User: The target is a B box-type domain-containing protein from Sulfolobaceae: MKCEICEENISFFTCNLCGRQVCSNDYVTDKGICKVCEMSLCKLCQKHLSIGSCEICGNTVCEECTAYFDGARRICKNCYNKK

The starting design is a 94-residue minibinder: MSEKEKAKQEFIELLKILEEIVEKFEAESKEFINDIIEILQGYAKRYFKSKIDRLLSDLILLNIILNQFRDGISDDKLRKAFKRIANRLIKEVQ

The predicted pose of the binder on its target:
């Protein structure tokens, strides 16, 4: 019943990405996701959750927007394509 | 002890290391912090798949907060946010 993010208010919404039960203060109505997921979205596509940061620009990006990854270094599609 | 139970303990221990960095104002390299976050993401993908989106969203949020600490550490609101998120992650894997 309590919001899974703030733990203070009653939950009214379910995040379409992570499934958290959240209150209106922690829900982004036009996107249908909680604020945690919104802040964690890929900066390039805004559709998928990020999995890491680009070492060049610093943006958090999802797997689809990652052009290079070797376990330690990540380069996003935007930075990789600026060759 | 099972691989999943060992992964749970290591996941929690790595979160505690990140908490110590925040609490003690330790300057750590961006690469070290990213390595810990990548390891935590690997455990989430391998052992906690039913909760993957919950874990990944919170782990990226911790990464963002830690990078802000490196740029201007001394904000109690960010420390409290970090602790709240880390505690949430610990609860999710137990």
């Amino acid at each position: 019943m309590k919001c899974e993010i703030c733990e203070e208010n009653i939950s009214f919404f379910t995040c379409n990405l992570c499934g958290r039960q959240v209150c209106s203060n922690d829900y982004v109505t036009d996107k249908g996701i909680c604020k945690v997921c919104e802040m964690s979205l890929c900066k390039l596509c805004q559709k998928h959750l990020s999995i890491g940061s680009c070492e060049i620009c610093g943006n958090t990006v999802c797997e689809e927007c990652t052009a290079y990854f070797d376990g330690a270094r990540r380069i996003c599609k935007n930075c990789y394509n600026k060759k | 002890m099972s691989e999943k139970e060992k992964a749970k303990q290591e996941f929690i221990e790595l979160l505690k290391i990140l908490e110590e960095i925040v609490e003690k104002f330790e300057a750590e390299s961006k690469e070290f912090i990213n390595d810990i976050i990548e390891i935590l993401q690997g455990y989430a993908k391998r052992y906690f798949k039913s909760k993957i989106d919950r874990l990944l969203s919170d782990l990226i949020l911790l990464n963002i907060i830690l990078n802000q600490f490196r740029d201007g550490i001394s904000d109690d609101k960010l420390r409290k946010a970090f602790k709240r998120i880390a505690n949430r992650l610990i609860k999710e894997v137990q």

Where do they meet?

Expert: All structures and effects on binding here are computed by a prediction model, not measured in a laboratory. The binder's helix 3 lies across the site, with Ile60, Leu61 and Ile64 against a surface that includes the target's Val36, Met39, Ile51 and Thr60. The binder's Arg54 and Asp58 form salt bridges with the target's Glu4 and Arg20, respectively. Helices 2 and 4 add flanking contacts.

User: What does a trial of E38N and F48Y in the binder do?

Expert: The model rates it more likely to bind, so both mutations carry forward. In helix 2, Glu38 packed against the target's Phe69 and paired with its Arg74; Asn38 instead hydrogen-bonds to the target's Gly71 backbone. Neither residue at 48 makes steady contact, while the binder's Asn67 gains a hydrogen bond to the target's Ser53. Neither mutation can be credited alone.

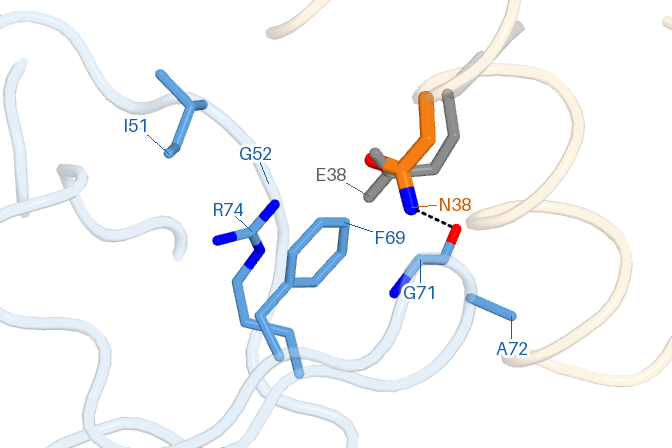
E38N near the target's Phe69, Gly71 and Arg74, with the old side chain gray, the new one orange and target residues blue. Throughout, dashed lines are the polar contacts of just the one model drawn; the text goes by what most predictions agree on, which may be fewer bonds.

User: What about N34Q, D35E and N67S on that design?

Expert: Binding becomes far less likely by the model, and they are dropped. The binder's Asn34 and Asp35 only grazed the target around Ala72, whereas Asn67 hydrogen-bonded to the target's Ser53. Serine may be too short for that, but the variant has no reliable pose in which to check.

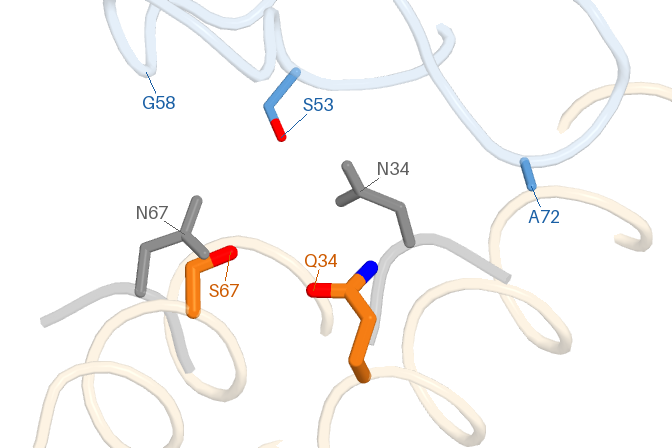
N67S and N34Q with the target's Ser53, Gly58 and Ala72.

User: And E31F, Q41W and R54Q?

Expert: This variant is predicted to be far less likely to bind and is set aside. The binder's Glu31 rested against the target's Ala72 and Arg73, Gln41 hydrogen-bonded to the target's Ile51 backbone, and Arg54 paired with its Glu4. The model cannot place the variant with confidence, so the cause is unclear.

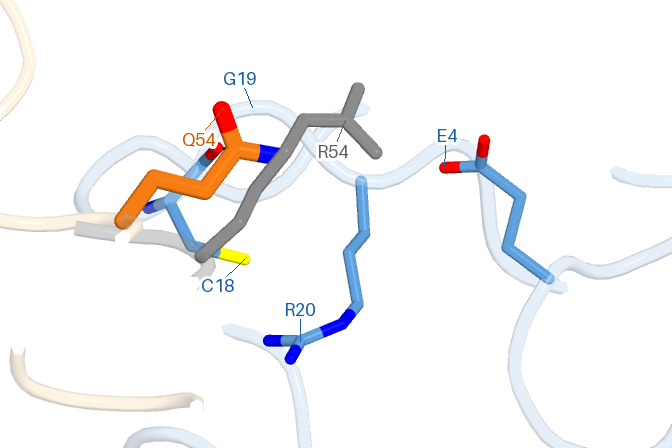
R54Q with the target's Glu4, Cys18, Gly19 and Arg20.

User: How do D53K and R54E fare?

Expert: They leave the design far less likely to bind in the model, with no trustworthy pose, and are discarded. The binder's Asp53 lay against the target's Cys18 and Leu49. Glu54 would put a negative charge near the target's Glu4, where arginine had a salt bridge. Repulsion is plausible, though Lys53 could also contribute.

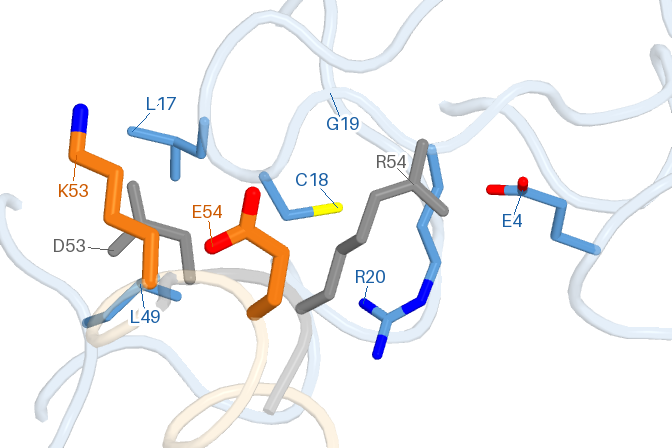
R54E and D53K with the target's Glu4, Cys18, Arg20 and Leu49.

User: What does D58N do alone?

Expert: The model finds binding far less likely and no longer settles on a pose, so Asp58 stays. Asparagine is about the same size but uncharged, which suggests that the salt bridge to the target's Arg20 matters.

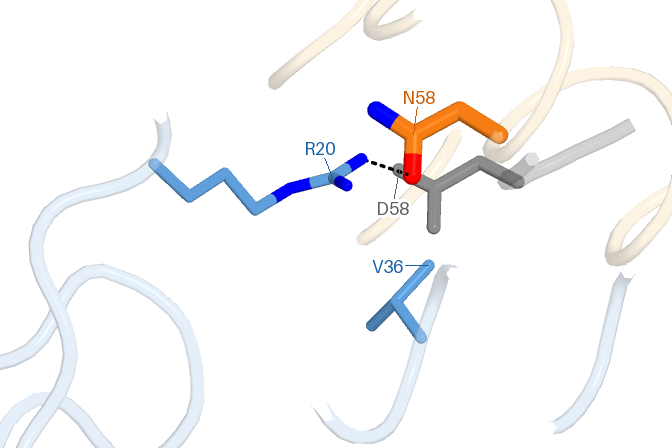
D58N with the target's Arg20 and Val36.

User: And K91G?

Expert: It too is far less likely to bind by the model, with an uncertain pose, and is rejected. Lys91 in the binder's helix 4 formed a salt bridge with the target's Glu7. Glycine cannot do that and also tends to destabilize helices; either effect could be responsible.

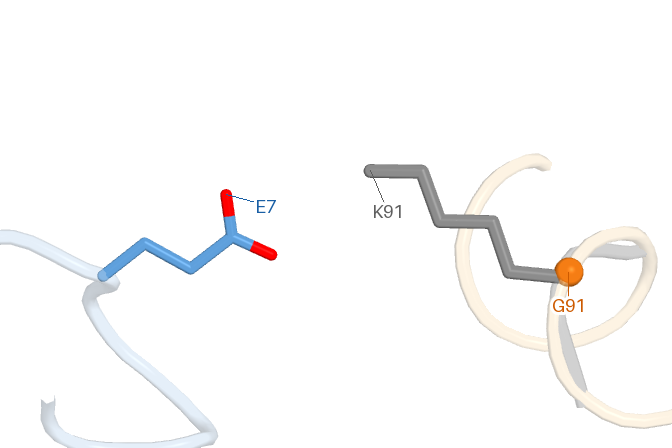
K91G, laid onto the earlier design's pose, with the target's Glu7.

User: What happens with N34Q and R54W?

Expert: Predicted binding is far less likely, so neither is kept. Tryptophan would replace the binder's Arg54, which reached the target's Glu4 and Gly19 backbone while lying against Cys18 and Arg20. The bulky ring may fit poorly, but there is no dependable pose, and the peripheral N34Q is not tested separately.

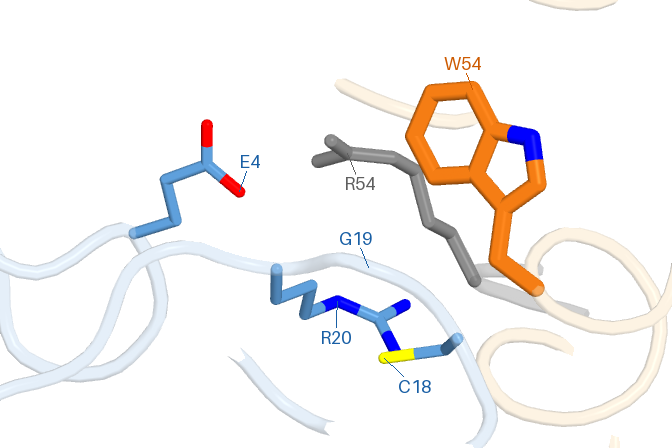
R54W with the target's Glu4, Cys18, Gly19 and Arg20.

User: What about N87K?

Expert: By the model it is far more likely to bind, and it joins E38N and F48Y in the best design so far. Neither side chain at this helix 4 position steadily touches the target, so direct contact does not explain the gain. Elsewhere, the binder's Gln41 now hydrogen-bonds to the target's Arg74, Tyr48 settles against the target's Ile51 and Glu63, and Asn38 loses its hydrogen bond. The effect may be an indirect shift in how the binder sits.

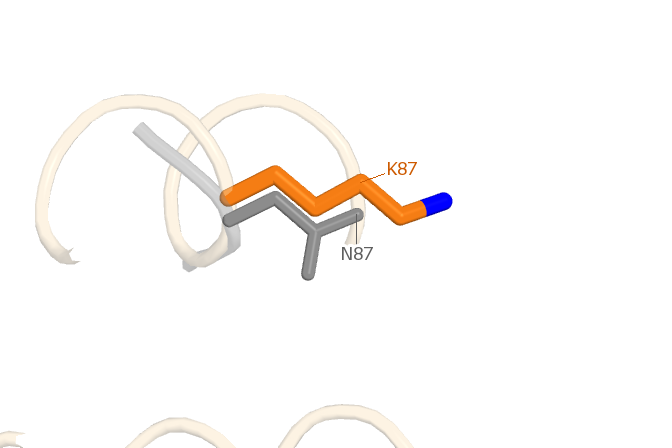
N87K, with no target residue close enough to be drawn.

User: How do A44F, Y48F and N67E do on that design?

Expert: The model makes binding far less likely, and all are dropped. The binder's Ala44 only brushed the target's Ile51, and phenylalanine needs much more room. Phe48 lacks the hydroxyl for Tyr48's hydrogen bond to the target's Glu63, while Glu67 puts a charge where asparagine bonded to the target's Ser53. Without a credible pose, these possibilities cannot be separated.

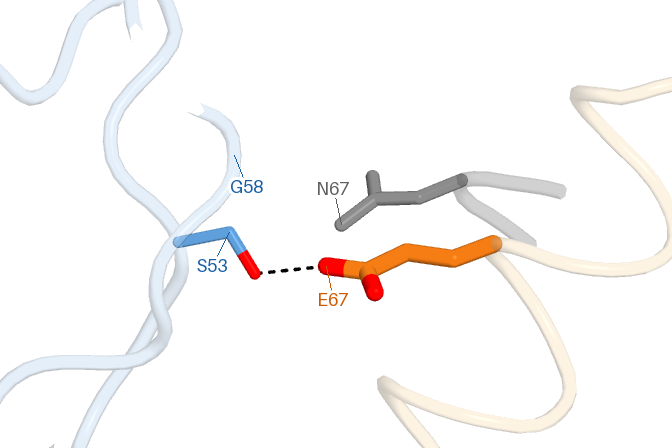
N67E with the target's Ser53 and Gly58.

User: And N67M alone?

Expert: It is less likely to bind, according to the model, so Asn67 stays. Methionine touches the target's Ser53 but loses the hydrogen bond. The binder's Asn63 and Gln41 also lose theirs, to the target's Ser53 and Arg74 respectively. This edge seems to prefer a side chain that can hydrogen-bond.

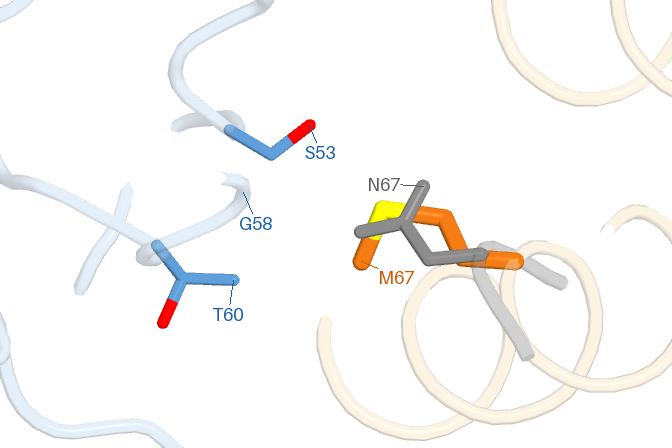
N67M with the target's Ser53, Gly58 and Thr60.

User: What do R54Y, D58E and N63L give?

Expert: They give a design the model considers less likely to bind, which is not kept. The binder's Tyr54 still lies against the target's Cys18 and Arg20 but loses the links to Glu4 and Gly19. Glu58 preserves the salt bridge to the target's Arg20. Leu63 trades a hydrogen bond with the target's Ser53 for packing against Gly52, and the binder's Ile64 loses contact with the target's Thr60. Several of these losses may add up.

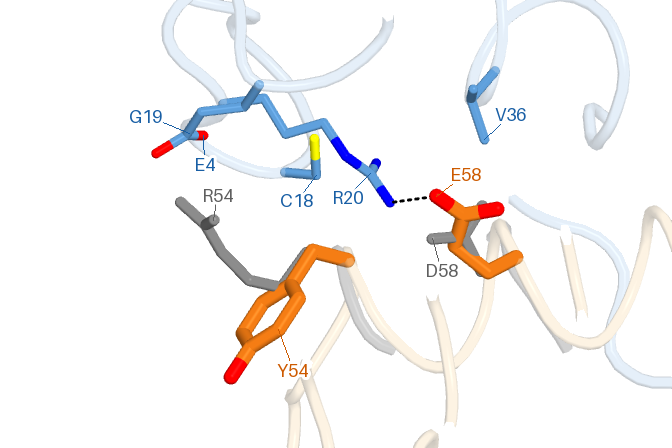
R54Y and D58E with the target's Glu4, Cys18, Arg20 and Val36.

User: And Q41D, R54Q and D58V?

Expert: In the model, this combination is far less likely to bind, so it is discarded. The binder's shorter Asp41 loses the hydrogen bond to the target's Arg74. Gln54 bonds to the target's Cys18 backbone but gives up the Glu4 salt bridge, and Val58 hardly reaches the target's Arg20. Losing the charge at 58 fits the D58N result, though it is not isolated here.

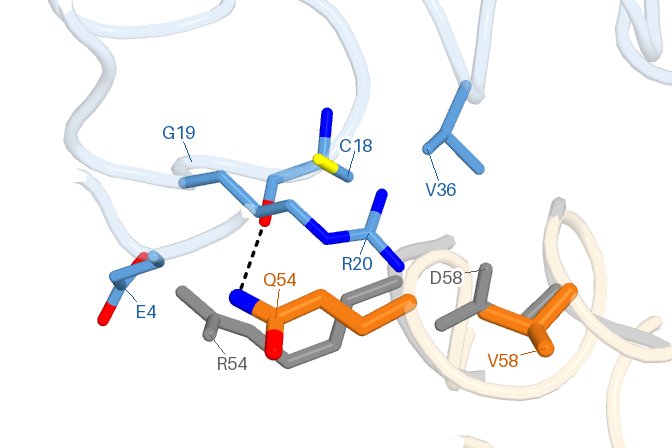
R54Q and D58V with the target's Glu4, Cys18, Arg20 and Val36.

User: What about D53Y, R54K and K91R?

Expert: Binding is predicted to be more likely, and all three enter the best design so far. The binder's Tyr53 keeps the contacts with the target's Cys18 and Leu49 and adds Leu17. Lys54 and Arg91 maintain the salt bridges to the target's Glu4 and Glu7. An aromatic ring plausibly suits that nonpolar patch better than aspartate, but the gain belongs to the group.

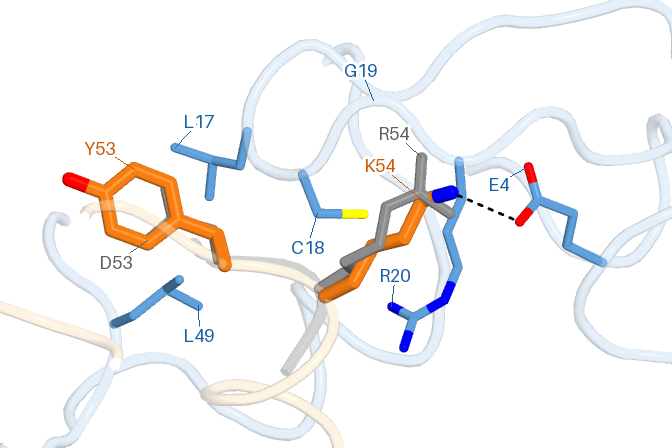
R54K and D53Y with the target's Glu4, Leu17, Cys18 and Leu49.

User: How do K45G, N67Q and R79K fare on top of those?

Expert: The model judges the result more likely to bind, and they carry forward. Gly45 gives up lysine's contact with the target's Ile51, which the binder's Leu56 now touches. Gln67 loses the hydrogen bond to the target's Ser53 but keeps one to the Gly58 backbone and packs there, while the binder's Gln41 picks up the target's Ser53 backbone. Position 79 has no steady contact before or after. Which mutation helps is unresolved.

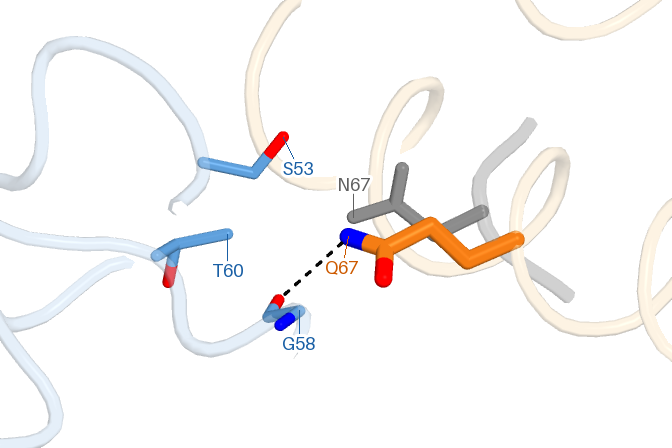
N67Q with the target's Ser53, Gly58 and Thr60.

User: What does K54I do?

Expert: The design is about as likely to bind as before, by the model, and Lys54 stays. Isoleucine loses the salt bridge to the target's Glu4 but retains the packing against Cys18 and Arg20 and the backbone hydrogen bond to Arg20. That salt bridge therefore seems dispensable in this design, and charge loss alone may not explain the earlier results at 54.

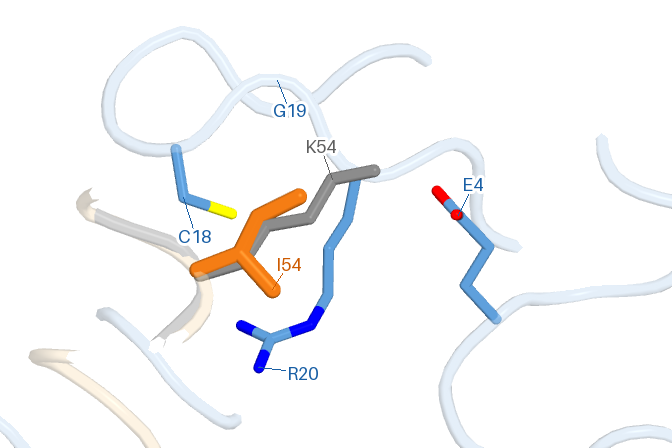
K54I with the target's Glu4, Cys18, Gly19 and Arg20.

User: And F11W, D58S and V93A?

Expert: They make the design less likely to bind in the model and are left out. The binder's positions 11 and 93 have no steady target contact either way. Ser58 offers the target's Arg20 a hydrogen bond in place of a salt bridge, and the binder's Glu92 loses its own salt bridge to Arg20. Weaker charge pairing is a reasonable explanation, though the other mutations could affect the fold.

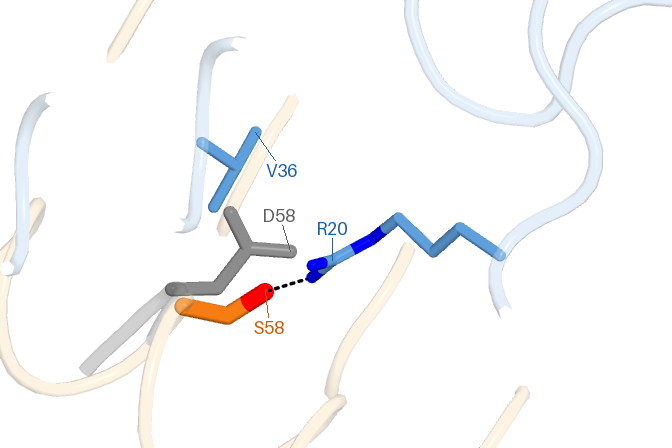
D58S with the target's Arg20 and Val36.

User: Which design is best overall?

Expert: The one carrying E38N, K45G, F48Y, D53Y, R54K, N67Q, R79K, N87K and K91R. The model is confident in its interface and rates it far more likely to bind than the start.

Its sequence is: MSEKEKAKQEFIELLKILEEIVEKFEAESKEFINDIINILQGYAGRYYKSKIYKLLSDLILLNIILQQFRDGISDDKLKKAFKRIAKRLIREVQ

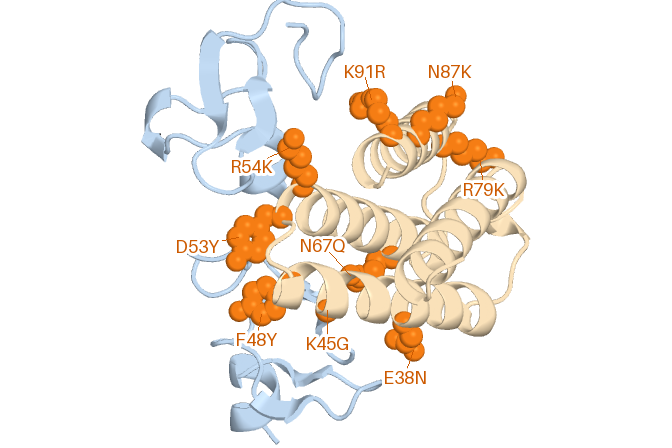
The whole final complex, with the target pale blue, the binder pale orange and side chains that differ from the start as orange spheres.

User: What does this target want from a binder?

Expert: The predictions favor a helix with nonpolar side chains at binder positions 56, 60, 61 and 64, covering the target's Val36, Met39, Leu49, Ile51 and Thr60, although no trial varies them. Tyr53 extends that cover to the target's Leu17, and Tyr48 meets its Ile51 and Glu63.

Around this core, they favor aspartate at binder position 58 for the target's Arg20, and lysine or arginine at 91 for its Glu7. Amides at 41, 63 and 67 supply hydrogen bonds to the target's Arg74, Ser53 and Gly58. Position 54 needs to pack against the target's Cys18 and Arg20, where lysine and isoleucine do about equally well. Lysine is favored at 87 despite making no steady contact.

The predictions argue against removing the charge at 58, glycine at 91 and methionine at 67. Glutamate or a large aromatic at 54 also looks unfavorable, though these appear only alongside other mutations.